# Shaping a minibinder for divalent cation tolerance protein

This site on divalent cation tolerance protein poses a mixed chemical problem. A binder must cover nonpolar and aromatic side chains on helices and strands while also accommodating acidic loops, whose charges are costly to take out of water. The candidate is a 64-residue minibinder with three helices. None of these designs has been made or assayed; all structures and outcomes are computed.

Target sequence: MTSDISPSAWLTVLTTTDAADKAEHLARGAVQARHAACAQINGPVTSVYRWKGEIETAQEWQILFKTSEGRYPELEAWLLGAHDYDTPEVIATPVVRGSAGYLAWMEQETAG

Starting binder: REPWIPMNDLLERARRAIANGDRETARELLAYAERRLARAEARPAKRGTGKLRSVIEMLRRALQ

Predicted starting complex, target first:
């Protein structure tokens, strides 16, 4: 099935880290630099993954950023530079719809 | 317990200390980075050490 929808101007971006204070530093730093309009921290969560052939279970914290398509390259670069994982999770999901007032606020906070 | 310094901040502080010839700060940063590396090596898997090892080598070279 193909879609005729224009690419989204807005994204949510997810990363994870292994400590609450690291999540706070990543969230605050990105918002202070206007790479994202806001960030939400969720944790602890239980992560289960395969790593070097073994299934591991670990406690992690998620950070969900809301940002613009235009700011995404700066957000990505900042997260990759600040993060202490070799290959951190940095994945984006398009915002398909949002209320006009909230999207206007996001635009305001990611300008500059 | 030590505050965590984001990797790009640690790198920038190290570069600044080296550029300024600030050997005392460079030694403090090296000690911090070495303790952080030891903690990282004690933990399971996902966390890499490559960036941290690069900062340590840069500081060690500057302090020779």
């Amino acid at each position: 099935m193909t879609s005729d929808i224009s690419p989204s101007a807005w994204l949510t971006v997810l990363t994870t880290t292994d400590a609450a204070d690291k999540a706070e530093h990543l969230a605050r730093g990105a918002v202070q630099a206007r790479h994202a309009a806001c960030a939400q921290i969720n944790g602890p969560v239980t992560s289960v993954y395969r790593w070097k052939g073994e299934i591991e279970t670990a406690q992690e914290w998620q950070i969900l950023f809301k940002t613009s398509e235009g700011r995404y390259p700066e957000l990505e670069a900042w997260l990759l530079g600040a993060h202490d994982y070799d290959t951190p999770e940095v994945i984006a999901t398009p915002v398909v719809r949002g209320s006009a007032g909230y999207l206007a606020w996001m635009e305001q906070e990611t300008a500059g | 317990r030590e505050p965590w310094i984001p990797m790009n901040d640690l790198l920038e502080r190290a570069r600044r200390a080296i550029a300024n010839g600030d050997r005392e700060t460079a030694r403090e940063l090296l000690a911090y980075a070495e303790r952080r590396l030891a903690r990282a090596e004690a933990r399971p898997a996902k966390r890499g050490t490559g960036k941290l090892r690069s900062v340590i080598e840069m500081l060690r070279r500057a302090l020779q």

Each variant is built on and compared with the baseline, the best design so far. Mutations are always in the binder.

## The loops and the first helix

In variant 1, Trp4 rests against target Lys22 and His25 before mutation. Binder Lys46 touches target Tyr49, Trp51 and Tyr85 and pairs with Glu60, while binder Lys51 hydrogen-bonds to the target backbone at Leu80 and His83. What is your call on Trp4 to Ala, Lys46 to Gly and Lys51 to Arg: keep, cut, or indifferent?

Prediction: Cut; modelled binding worsens, and no reliable bound structure emerges. Removing two large contacting side chains is a plausible cause, but the three effects cannot be separated.

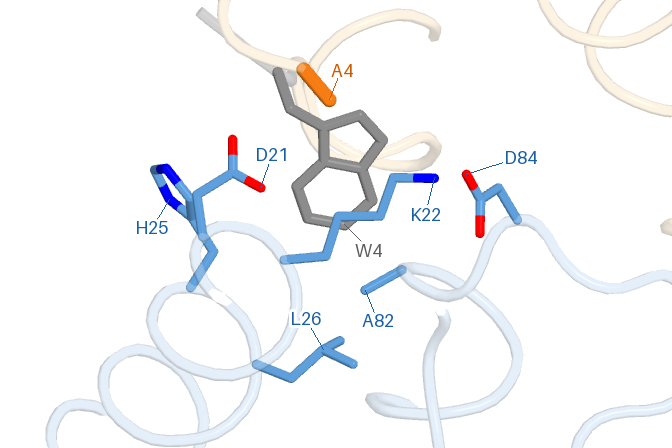
Trp4 to Ala, overlaid on the baseline pose near target Lys22 and His25, with the old side chain gray, the new one orange and target residues blue. In every panel, a dashed line is a polar contact in that particular model; the description keeps to bonds found in a majority of the models.

Binder Met7, in the first helix, touches target Asp84 and shares a backbone hydrogen bond with Ala82. Is binding lower or higher after Met7 to Leu?

Prediction: Neither; computed binding is essentially the same, and the baseline stays. Leucine keeps the backbone bond but drops the Asp84 contact. Its similar size and nonpolar character probably make it an adequate substitute.

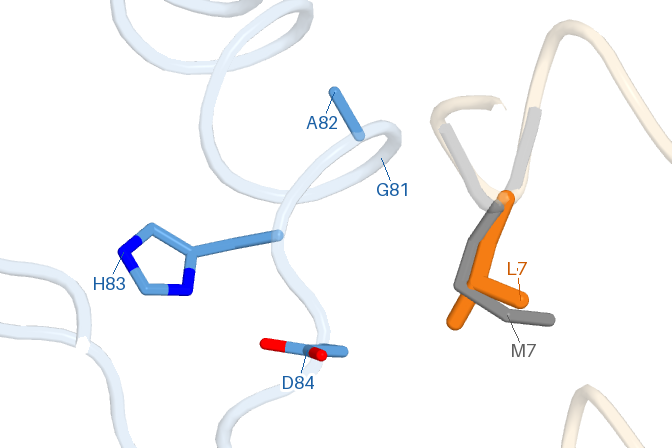
Met7 to Leu beside target Ala82 and Asp84.

Binder Pro6, in the opening loop, touches only target Ala82. Is Pro6 to Phe expected to increase affinity?

Prediction: Yes, an increase is expected, and this variant becomes the baseline. Phe6 reaches target His25, Leu26 and Trp78 as well as Ala82. The ring likely covers a largely nonpolar patch that proline cannot span.

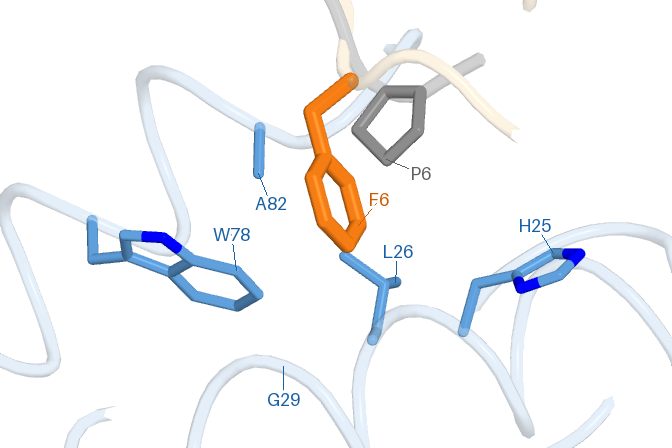
Pro6 to Phe among target His25, Leu26, Trp78 and Ala82.

Binder Met7 now lies against target His83 and Asp84, still bonded to Ala82. How would you call Met7 to Asn: keep, cut, or indifferent?

Prediction: Cut; modelled binding worsens sharply, and the binder cannot be placed with confidence. A short polar amide probably packs less well than methionine and gives the helix less support.

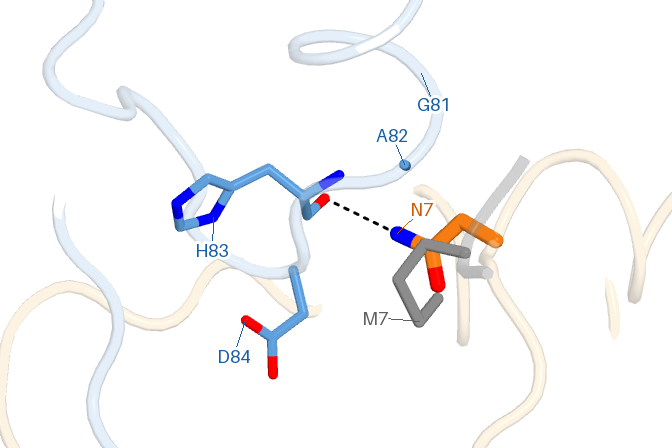
Met7 to Asn near target Ala82, His83 and Asp84.

## The helical bundle and its flanking loops

Binder Ile56, in the third helix, has no consistent target contact. Is binding lower or higher after Ile56 to Val?

Prediction: Higher, as computed, so Val56 joins the baseline. Valine makes no consistent contact either, though binder Arg43 gains packing and a salt bridge with target Asp18. Contacts at position 56 do not explain the gain, which may be indirect.

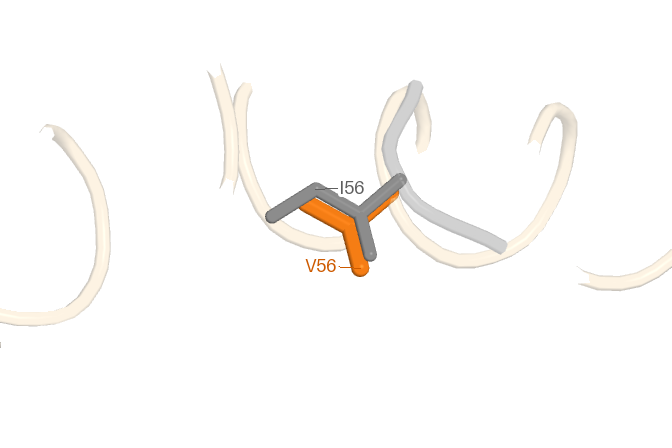
Ile56 to Val, with no target residue close enough to draw.

Binder Met7 contacts target Ala82, His83 and Asp84, and Arg36, in the binder's second helix, forms a salt bridge with that aspartate. Binder Ala45 grazes target Tyr49, Glu56 and Ala58. Are Met7 to Val, Arg36 to Met and Ala45 to Val together expected to increase affinity?

Prediction: No; a large decrease is expected, with no dependable bound arrangement, and the variant is dropped. Poorer packing at position 7 or the loss of arginine's charge could each contribute.

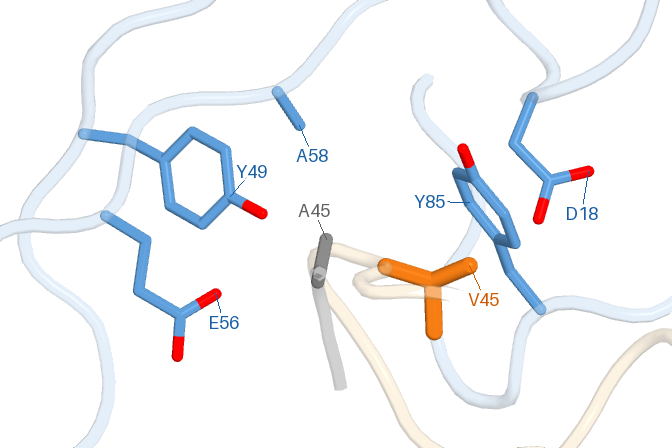
Ala45 to Val near target Tyr49, Glu56 and Ala58.

Binder Leu52, in the third helix, makes no lasting target contact. Your call on Leu52 to Tyr: keep, cut, or indifferent?

Prediction: Keep; modelled binding improves greatly, giving a new baseline. Tyr52 lies against target Asp84 and hydrogen-bonds to it, while binder Arg36 loses its salt bridge there. Binder Trp4 adds contacts with target His25, Leu26 and Asp84. Tyrosine probably helps by combining reach with a hydroxyl donor for the carboxylate.

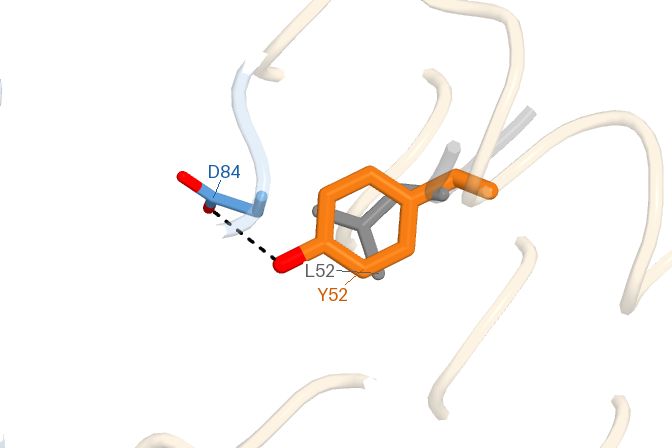
Leu52 to Tyr beside target Asp84.

Binder Phe6 covers target His25, Leu26, Trp78 and Ala82. Binder Met7 runs along target Ala82 through Asp84, the residue that binder Tyr52 engages. Is binding lower or higher after Phe6 to Pro, Met7 to Trp and Tyr52 to Leu?

Prediction: Much lower, as modelled, so the baseline stands. Pro6 touches only Ala82, and Leu52 lets go of Asp84. Trp7 keeps the backbone bond but shifts its packing to target Gly81. Undoing two favorable mutations could explain the drop, leaving tryptophan's own effect unknown.

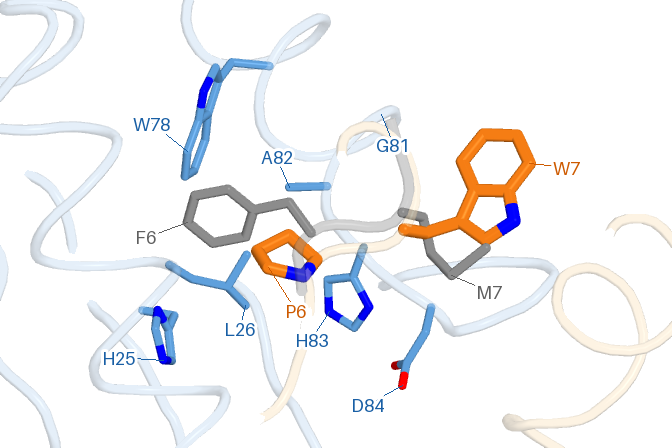
Met7 to Trp and Phe6 to Pro near target His25, Trp78, Gly81 and Ala82.

Binder Tyr52 offers target Asp84 both packing and a hydrogen bond. Is Tyr52 to Lys expected to increase affinity?

Prediction: No; a steep decrease is expected, and Tyr52 stays. The variant has no trustworthy bound structure. Although lysine could pair with aspartate, its flexible chain apparently cannot replace a rigid ring holding a donor in position.

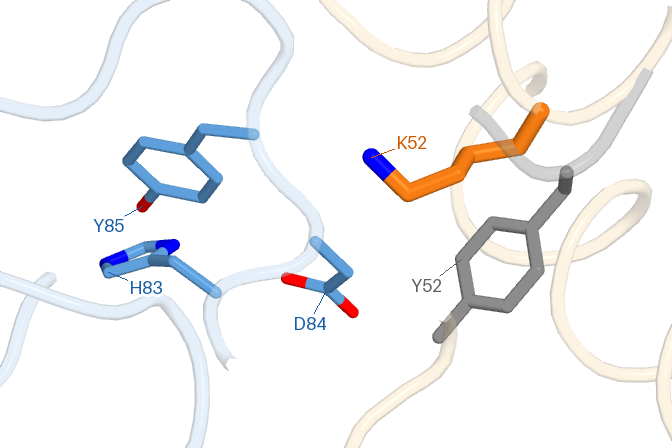
Tyr52 to Lys, overlaid on the baseline pose near target His83, Asp84 and Tyr85.

## Along the target's helices and acidic loop

Binder Asn8, in the first helix, touches target Gly81 and bonds to its backbone. Binder Lys46 rests on target Tyr49 and Trp51, and the backbone of binder Gly50 hydrogen-bonds to target Asp86. What is your call on Asn8 to Arg, Lys46 to Met and Gly50 to Lys: keep, cut, or indifferent?

Prediction: Keep; computed binding improves, and all three enter the baseline with those contacts preserved. Arg8 also lies against target Trp78 and hydrogen-bonds to its backbone. Lys50 adds packing against Asp86, which gains a bond with the backbone of binder Thr49. The longer side chains at 8 and 50 may broaden the interface, but no single mutation can be credited.

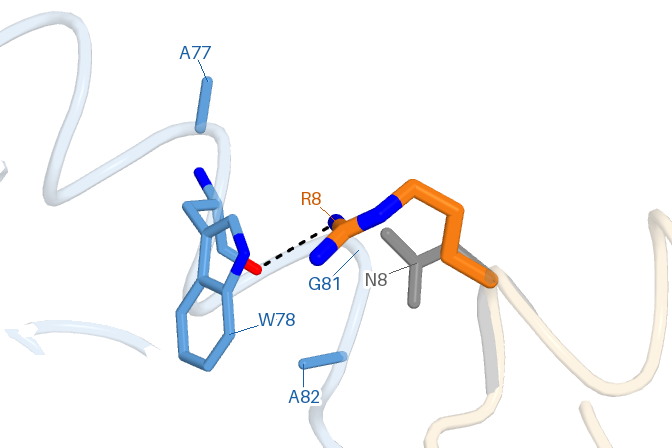
Asn8 to Arg near target Trp78 and Gly81.

Binder Met7 still nestles against target Ala82, His83 and Asp84. Is binding lower or higher after Met7 to Val alone?

Prediction: Far lower, as computed, with the binder's placement unresolved. Met7 stays. Since leucine is tolerated on an earlier baseline, valine's short reach and branching next to the backbone are the likely problems.

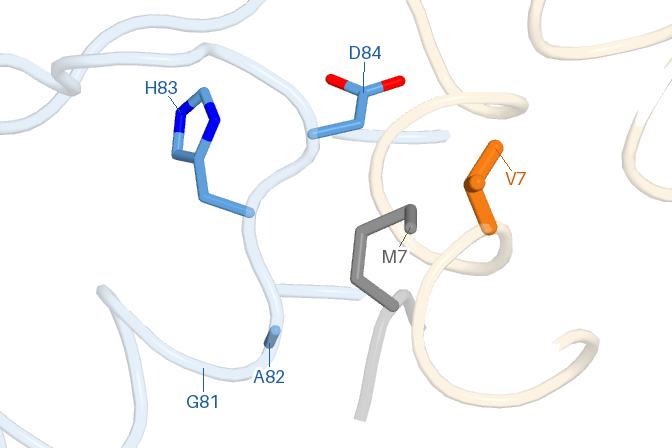
Met7 to Val, overlaid on the baseline pose near target Ala82, His83 and Asp84.

Binder Trp4 touches target Lys22, His25, Leu26 and Asp84, and binder Arg36 sits near the like-charged Lys22. Binder Lys51 hydrogen-bonds to the target backbone at Leu80, His83 and Tyr85. Are Trp4 to Lys, Arg36 to Asp and Lys51 to Met expected to increase affinity?

Prediction: No; a large decrease is expected, no convincing complex emerges, and the baseline holds. Losing tryptophan's ring or the amine at position 51 may outweigh any relief of charge repulsion, though none of these effects is isolated.

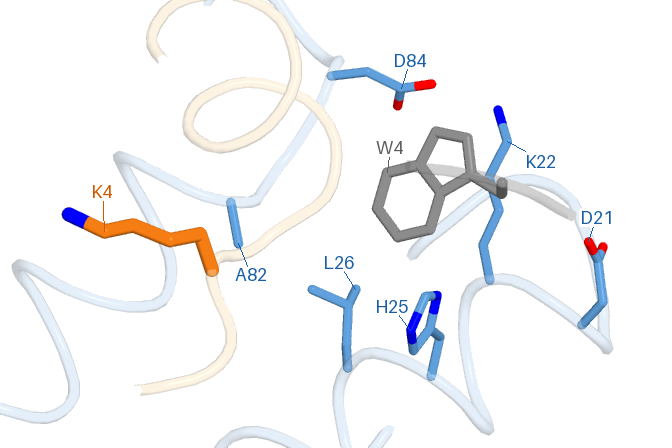
Trp4 to Lys, overlaid on the baseline pose near target Lys22, His25, Leu26 and Asp84.

## The target's aromatic patches and their borders

Binder Met46, in a loop, lies on the target's strand residues Tyr49 and Trp51. How would you call Met46 to Thr: keep, cut, or indifferent?

Prediction: Cut; modelled binding worsens greatly. Thr46 only brushes the two rings. Both lysine and methionine reach them, suggesting that a long side chain is needed.

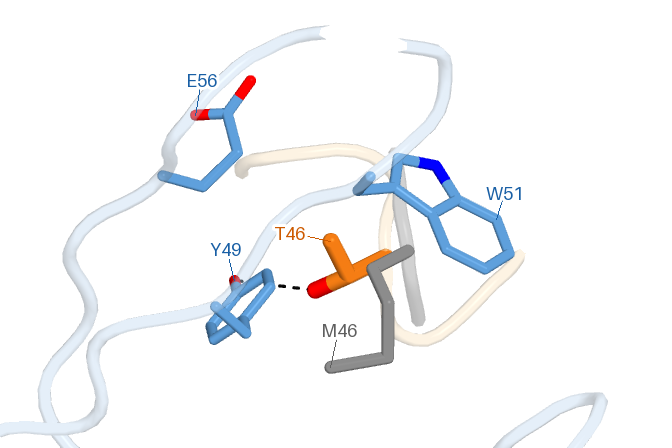
Met46 to Thr beside target Tyr49 and Trp51.

Binder Phe6 sits among target His25, Leu26, Trp78 and Ala82. Binder Arg36 remains near target Lys22, and binder Gly48 skims target Asp86. Is binding lower or higher after Phe6 to Tyr, Arg36 to Glu and Gly48 to Pro?

Prediction: Much lower, as computed, with no reliable placement, so the variant is set aside. A buried hydroxyl at 6, reversed charge at 36 or a stiffened loop at 48 could each be responsible.

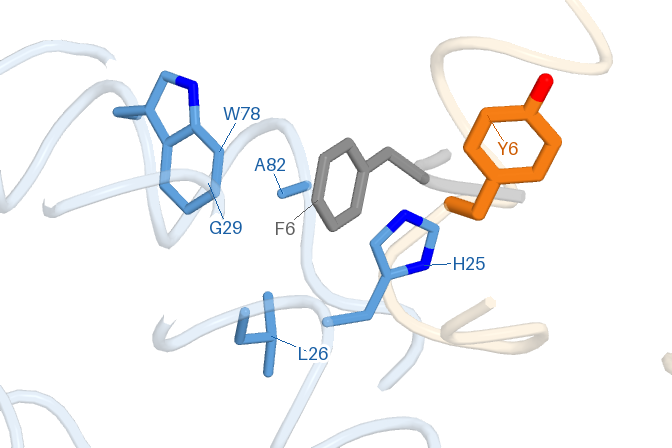
Phe6 to Tyr, overlaid on the baseline pose among target His25, Leu26, Trp78 and Ala82.

Binder Lys50, in the third helix, leans on target Asp86 and bonds to it through its own backbone. Is Lys50 to Tyr expected to increase affinity?

Prediction: No; a sharp decrease is expected, and Lys50 stays. Tyr50 hydrogen-bonds to target Asp18 and touches Asp18, Asp84 and Tyr85, but leaves Asp86. Binder Trp4, Met7 and Met46 each lose contact in places, suggesting that fitting the ring shifts the binder.

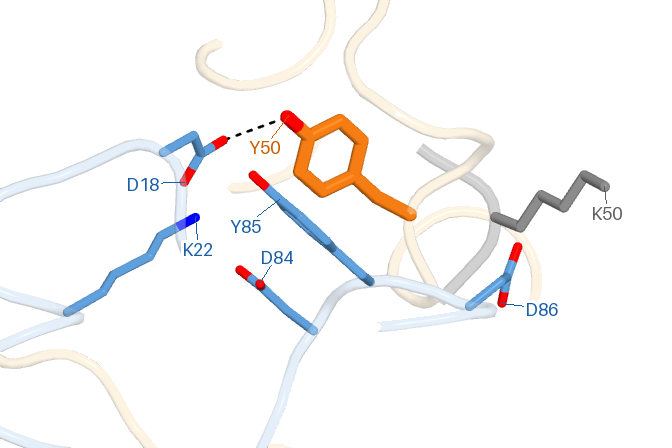
Lys50 to Tyr, with the baseline binder overlaid on the variant's pose, near target Asp18, Asp84, Tyr85 and Asp86.

Binder Ala45, in a loop, lightly touches target Trp51 and Glu56. Your call on Ala45 to Asp: keep, cut, or indifferent?

Prediction: Cut; computed binding is far worse. Asp45 hydrogen-bonds to target Tyr49 and lies against it and Trp51, while binder Met7 loses packing with target Ala82. These contacts do not readily explain the drop. Partly burying a carboxylate near Glu56 may be costly.

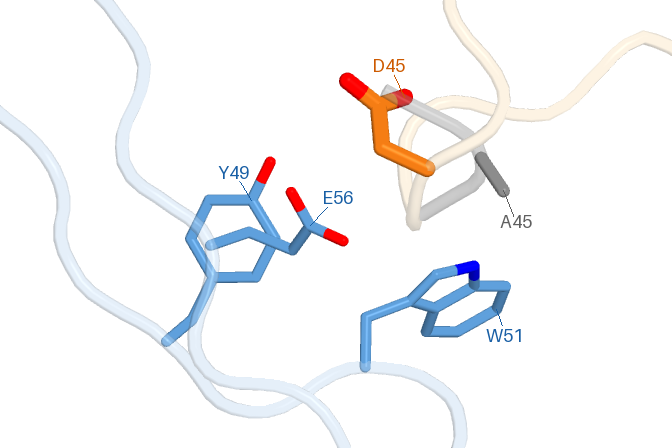
Ala45 to Asp near target Tyr49, Trp51 and Glu56.

## The whole interface

The best design carries Pro6 to Phe, Asn8 to Arg, Lys46 to Met, Gly50 to Lys, Leu52 to Tyr and Ile56 to Val. It is predicted to bind far better than the start, with a confidently modelled interface.

Final binder: REPWIFMRDLLERARRAIANGDRETARELLAYAERRLARAEARPAMRGTKKYRSVVEMLRRALQ

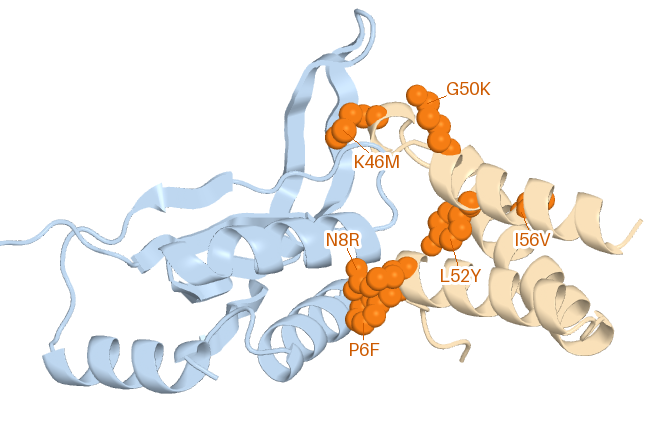
The final complex, with the target pale blue, the binder pale orange and side chains that differ from the start as orange spheres.

Against the target's helices, the predictions favor phenylalanine at binder position 6, followed by a nonpolar residue with reach at 7: methionine, or possibly leucine. They favor tyrosine at binder position 52 for target Asp84, and a long side chain at 46 for target Tyr49 and Trp51. Binder Val56 appears to help indirectly, while Arg8, Met46 and Lys50 are favored as a group.

In the model, the binder's aromatic Trp4, its backbone-binding Lys51 and its Arg47, paired with target Asp18, also carry the interface, though none is varied alone. The predictions disfavor asparagine or valine at binder position 7, threonine at 46, lysine at 52, tyrosine at 50 and aspartate at 45, even where such a change offers an opposite charge or a new hydrogen bond.